# Designing a minibinder for an acyl dehydratase

The target is an acyl dehydratase from Pseudomonadota.

Target sequence: MRLIDIIREREQARIGKEMGPTRWRDVTQEDMNAFGISTHDPDPMHVDPEWAAKNSPFGGTIAFGFWTLSMITAFQHEMAGGIDGGGYEGVDDVAMIGINYGCDRLRFIEPVQIGSRIRARGQVVEIDKVGPDRLRRTIDLVVEIEGKERPALSTRWLSMILIPETDVTLQGFRRDGTA

Starting binder: SEEERVMEEMMELPREQGNGKLIAAFLRKEDGKVVLDPEAFLEELIEKAEEEGQEDLKERAEKLLEEVRS

Structure prediction before any mutation:
Amino acid sequence: MRLIDIIREREQARIGKEMGPTRWRDVTQEDMNAFGISTHDPDPMHVDPEWAAKNSPFGGTIAFGFWTLSMITAFQHEMAGGIDGGGYEGVDDVAMIGINYGCDRLRFIEPVQIGSRIRARGQVVEIDKVGPDRLRRTIDLVVEIEGKERPALSTRWLSMILIPETDVTLQGFRRDGTA
Amino acid sequence: SEEERVMEEMMELPREQGNGKLIAAFLRKEDGKVVLDPEAFLEELIEKAEEEGQEDLKERAEKLLEEVRS
């Protein structure tokens, strides 16, 4: 039996099952300042609380939309239903590699004010074998803001799961039916 | 092959519980090969079948466990 077909079975069993919600995470000014530095985008709407208090329509600094998006991989580690989202099972020993593949749809919806808390919830909606060594996983995902009805973002997130092209054999099985 | 037959049966049993992810938890890398621990997997499946009162599934998994051990 091919390893990819066993892994596909596992991932398909998660289709339609709700993942999360994750725990609440604080949205801090320190994270915004670091993100602005690393992306060379120190926009005062995100990194200057004094400027934002006077000049922003939001009355304070807000998170970068792309920072909120960047958090979805950290949230995935908490949610059931990913390659590594469900635990510490033997799958990690077989050298599978998860790669971000993009988004089919992304909307930034509610601004995230600094001092808010955010969490994620989602659902695996598709698992496709797109090659002999790879599955494409599609996740519908929202990032929620504590105390708000509208989410911070909504996306259809695609990841590629790279799986070694190998067969799986039974450990210690020596019942050989060969003539 | 007999190994392929046993593997196919091991894949089918957890699907009846809606637990298709279970088999992946028992994959191991051994000497550059990927192996499945059939005793550990079947023992876990039997325990889950017993907890859920699935006697037919339990008996089928027990027979297959006996084959693997023999």

Every structure and outcome here is a model's prediction, untested by experiment.

1. The first mutant is E3S+V6I, in the binder's first helix. E3 lies against target T169, L170 and F173 and hydrogen-bonds to the L170 backbone, while V6 touches L170 and F173. The pair produces a predicted gain in binding and is kept. I6 holds the same partners with a larger hydrophobic side chain. S3 stays by F173 and hydrogen-bonds to target D176, as do binder S1 and E2, and E2 gains a salt bridge with target R175. Removing a negative charge near D176 may help.

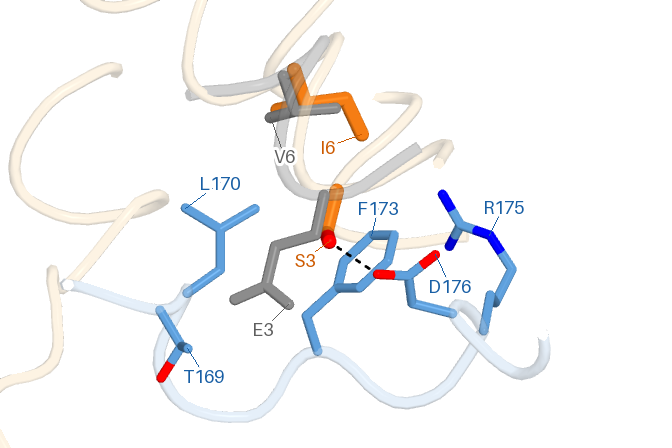
E3S+V6I near target L170, F173, R175 and D176, with old side chains gray, new ones orange and target residues blue. These views use one predicted model apiece and draw its polar contacts as dashes; the text follows the consensus of the predictions, so the two can differ.

2. I6Y+L27V changes two hydrophobic contacts: binder I6 rests on target L170 and F173, and L27, in a loop, on target I6 and V168. The computed verdict is strongly detrimental. The model cannot place this mutant reliably. Tyrosine may be too bulky, or valine too short.

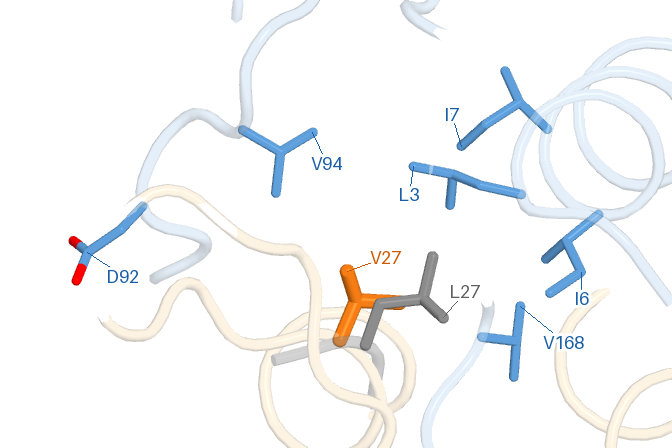
L27V beside target L3, I6 and V168.

3. In E8T+R15G+V35A, binder E8 grazes target M1, R15 forms a salt bridge with target E9, and V35, on the second strand, touches target Q171. Predicted binding is sharply down. No dependable complex emerges, but glycine cannot make that salt bridge and tends to weaken helices, making it one suspect.

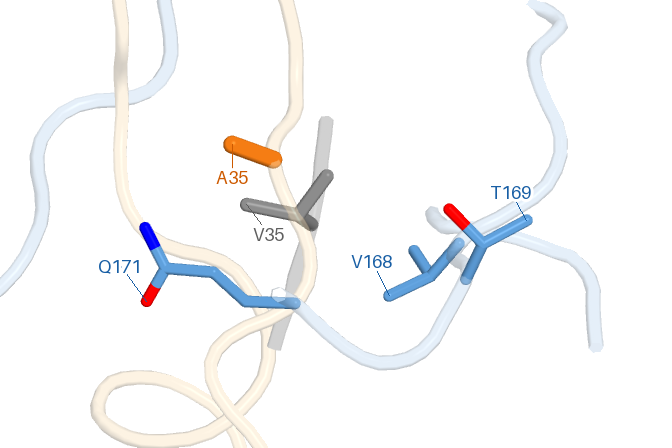
V35A, overlaid on the earlier design's pose, near target V168, T169 and Q171.

4. Next is V34K+P38Y. Binder V34 sits among target L3, V94, T166 and V168 and pairs its backbone with T169. P38, in the third helix, touches target L170 and Q171. The modelled effect is a large reduction in binding. With the pose uncertain, plausible causes are a charge in a mostly hydrophobic site and a big ring replacing compact proline.

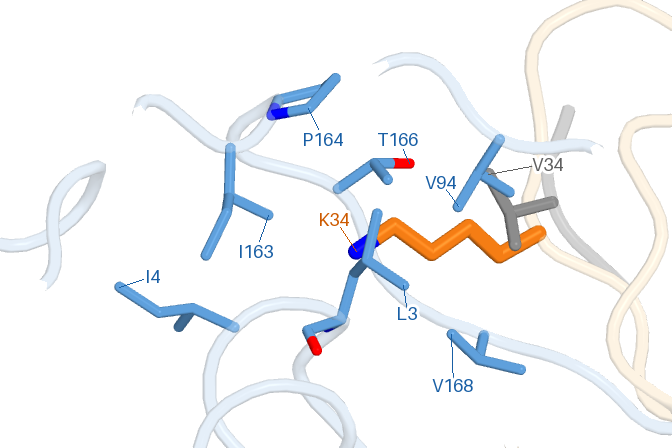
V34K, overlaid on the earlier design's pose, among target L3, V94, T166 and V168.

5. A25T+P38L pairs binder A25, which has no consistent target contact, with P38, again next to target L170 and Q171. This mutant is expected to bind far more loosely, and its placement is unreliable. Both P38 replacements accompany large losses, suggesting that proline matters, though threonine also suits a helix less well than alanine.

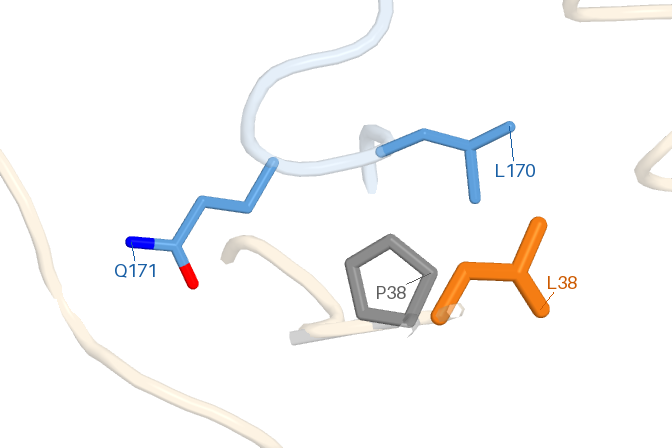
P38L beside target L170 and Q171.

6. R15Y+A25R replaces the binder's salt-bridge partner for target E9, along with the uninvolved A25. Predicted binding deteriorates. Y15 finds no lasting partner, and R25 only brushes target E89 and G90. Binder L27 also loses target I6, and E30 its hydrogen bond to target Q171. The new arginine apparently cannot make up for the old one.

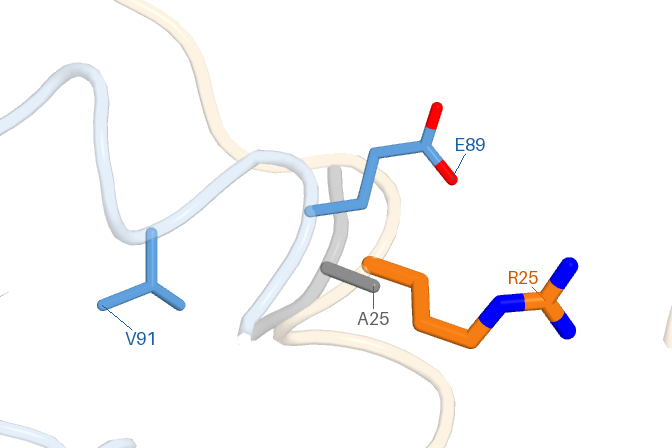
A25R near target E89 and V91.

7. S3T+A24S makes two small changes. Binder S3 touches target F173 and hydrogen-bonds to D176, while A24, in the second helix, lies against target R10. Together they produce a large predicted loss in binding. There is no trustworthy pose, so the contacts cannot explain it.

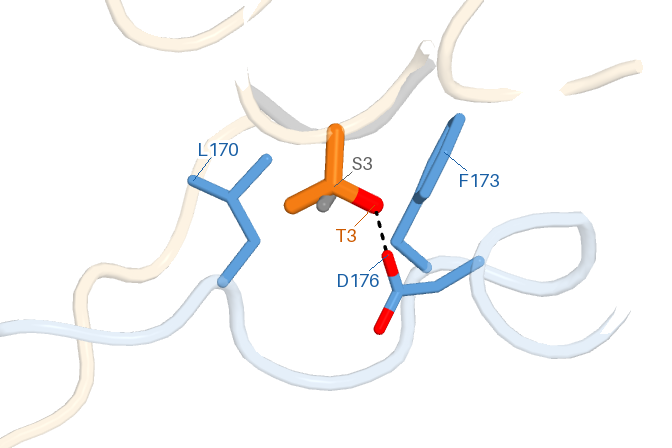
S3T beside target L170, F173 and D176.

8. In M7L+K21E, binder M7 reaches target M1, V168, T169 and L170, and K21 lies against target R10. The computed verdict is beneficial, and both mutations carry forward. L7 keeps M1 and L170. E21 stays by R10 and adds salt bridges to target R14 and K17. An acid probably suits this positive patch better than lysine, though leucine may contribute too.

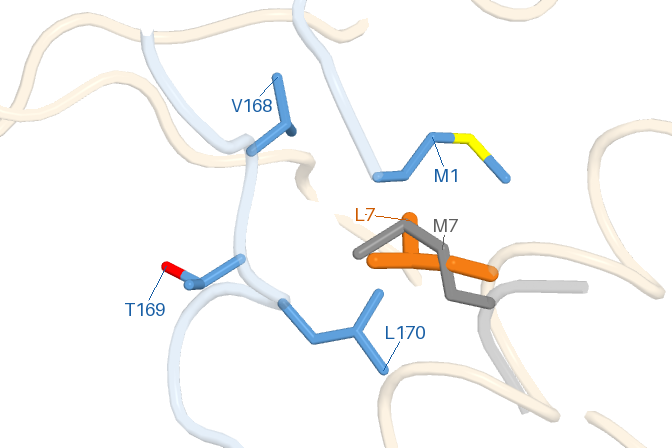
M7L among target M1, V168, T169 and L170.

9. S3E+E47K restores the original glutamate in place of binder S3, which touches target L170 and F173 and hydrogen-bonds to D176. Binder E47 has no regular partner on the target. Predicted binding is about flat, so neither is kept. E3 regains its hydrogen bond to the L170 backbone and forms a salt bridge with target R175, while binder E2 loses its own. K47 stays out of contact. The exchange looks roughly even, so serine does not seem essential.

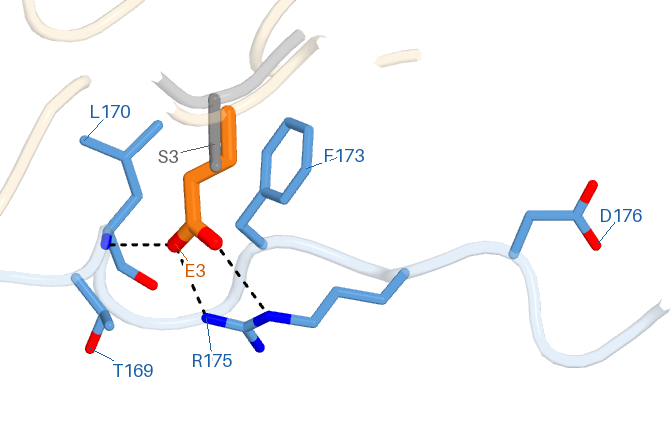
S3E near target L170, F173, R175 and D176.

10. E30Q+L36F alters binder E30, which hydrogen-bonds to target Q171, and L36, which touches target L170 and pairs its backbone with T169 and Q171. Against the best design so far, the modelled effect is a reduction in binding. Q30 only skims Q171, and F36 keeps leucine's contacts without adding any. Binder L27 also trades target L3 for V91. The lost hydrogen bond or the bulkier ring could be responsible.

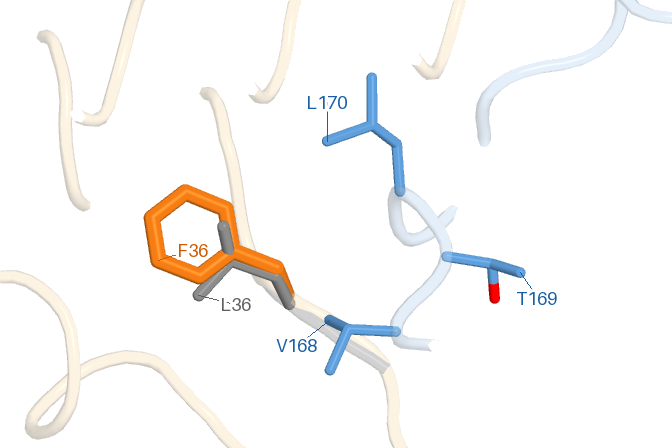
L36F beside target V168, T169 and L170.

11. In I23M+L27I+E30Q, binder I23 hardly reaches target I6, L27 touches target L3, I6 and V168, and E30 hydrogen-bonds to target Q171. This mutant is expected to bind more tightly, and all three mutations are kept. M23 settles against target M1 and I6, and I27 swaps V168 for V91. Q30 again loses the hydrogen bond, but binder R28 now makes one to Q171. Methionine's longer reach may improve the fit, despite some contacts lost elsewhere. Since E30Q is tolerated here, L36F looks the likelier problem in mutant 10.

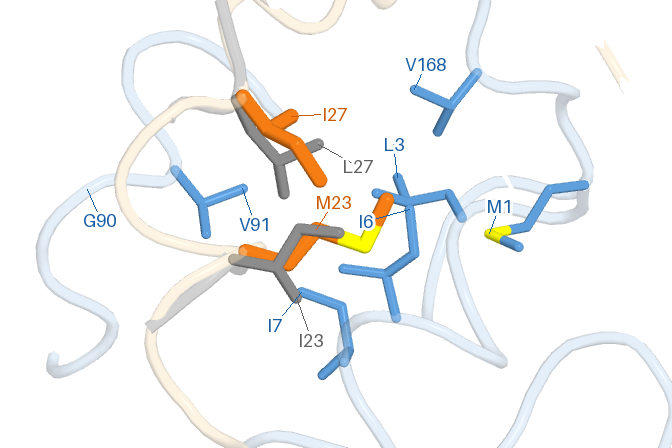
L27I and I23M near target M1, L3, I6 and V91.

12. E8Y+A24L enlarges binder E8, which touches target M1, and A24, which touches target R10. Predicted binding deteriorates. Y8 still meets only M1, while L24 spreads across target I6, I7, R10 and Y88, and binder I27 loses target L3. More contact need not mean a better fit: leucine may crowd this spot.

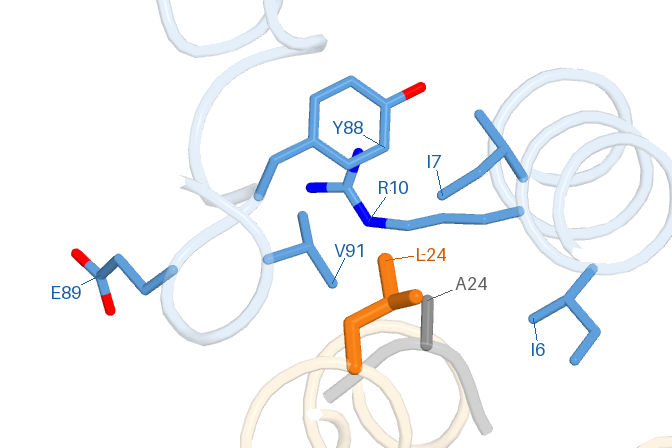
A24L among target I6, I7, R10 and Y88.

13. In S1D+R15K+L36Q, binder S1 lightly touches target D176, R15 forms its salt bridge with target E9, and L36 pairs its backbone with target T169 and Q171. The set produces a large predicted loss in binding. No pose is convincing. Aspartate may repel D176, lysine may be a poor stand-in for arginine, or glutamine may be too polar.

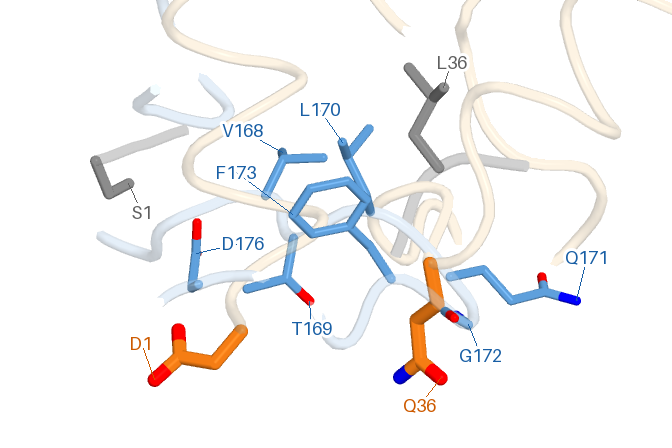
L36Q and S1D, overlaid on the earlier design's pose, near target T169, L170, Q171 and D176.

14. E2Q+F26M changes binder E2, which touches target F173, forms a salt bridge with R175 and has a backbone hydrogen bond to D176. Binder F26 makes no sustained target contact. The computed verdict is detrimental. Q2 keeps everything except the salt bridge, so the missing charge is a likely cause. M26 remains off the interface, though it could disturb the binder's own fold.

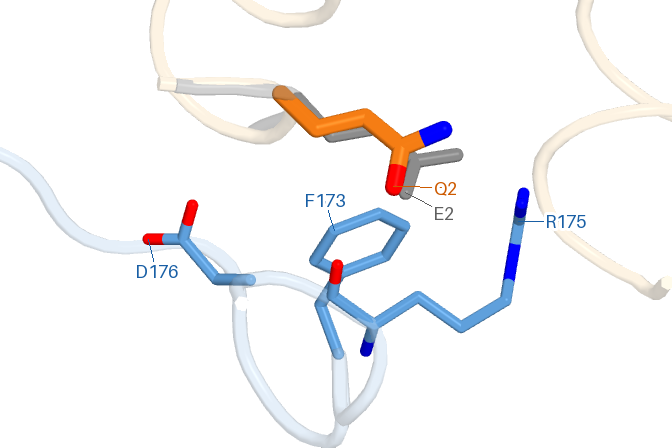
E2Q beside target F173, R175 and D176.

15. V34L+L36I changes binder V34, which now touches target T166 and pairs its backbone with T169, and L36, whose backbone pairs with target T169 and Q171. Predicted binding is up, and both are kept. The backbone hydrogen bonds survive, L34 adds target L3, V94 and V168, and I36 also reaches V168. Together they probably fill the hydrophobic surface beside the paired backbones more fully.

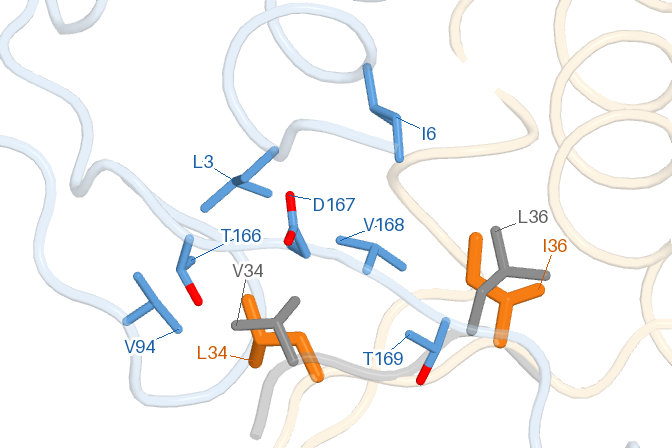
V34L+L36I near target L3, V94, T166, V168 and T169.

Mutant 15 is the best design overall, with a confidently modelled interface and far better predicted binding than the start. It carries E3S+V6I+M7L+K21E+I23M+L27I+E30Q+V34L+L36I.

Final binder: SESERILEEMMELPREQGNGELMAAFIRKQDGKLVIDPEAFLEELIEKAEEEGQEDLKERAEKLLEEVRS

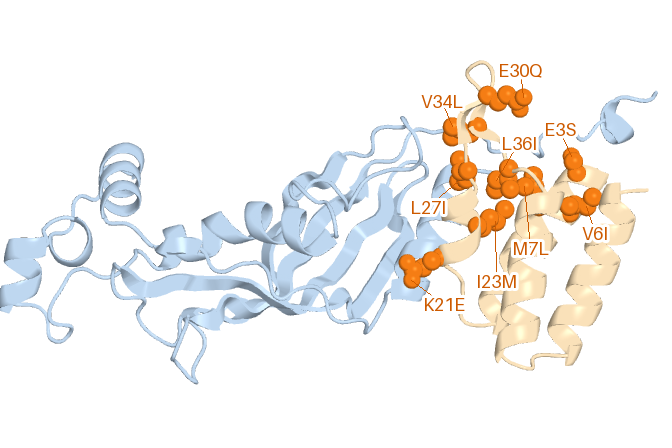
The final complex, with the target pale blue, the binder pale orange and side chains that differ from the start as orange spheres.

What does this target want? The predictions favor backbone pairing from binder positions 34 and 36 to target T169 and Q171, surrounded by medium-sized hydrophobic side chains. Binder I6, L7 and M10 cover target L170, with I6 also on F173. Binder M11, M23, I27, L34 and I36 share the surface formed by target M1, L3, I6, V91, V94 and V168.

Around those contacts, they favor matched charges: glutamate at binder 2 for target R175, arginine at 15 for target E9, and glutamate at 21 for target R14 and K17. Binder position 3 accepts serine or glutamate.

They argue against aromatic rings at binder 6 or 36, charged or polar side chains at 34 or 36, and replacing R15, A24 or P38. Every mutant changes several residues at once, so each of these single-position preferences is an inference.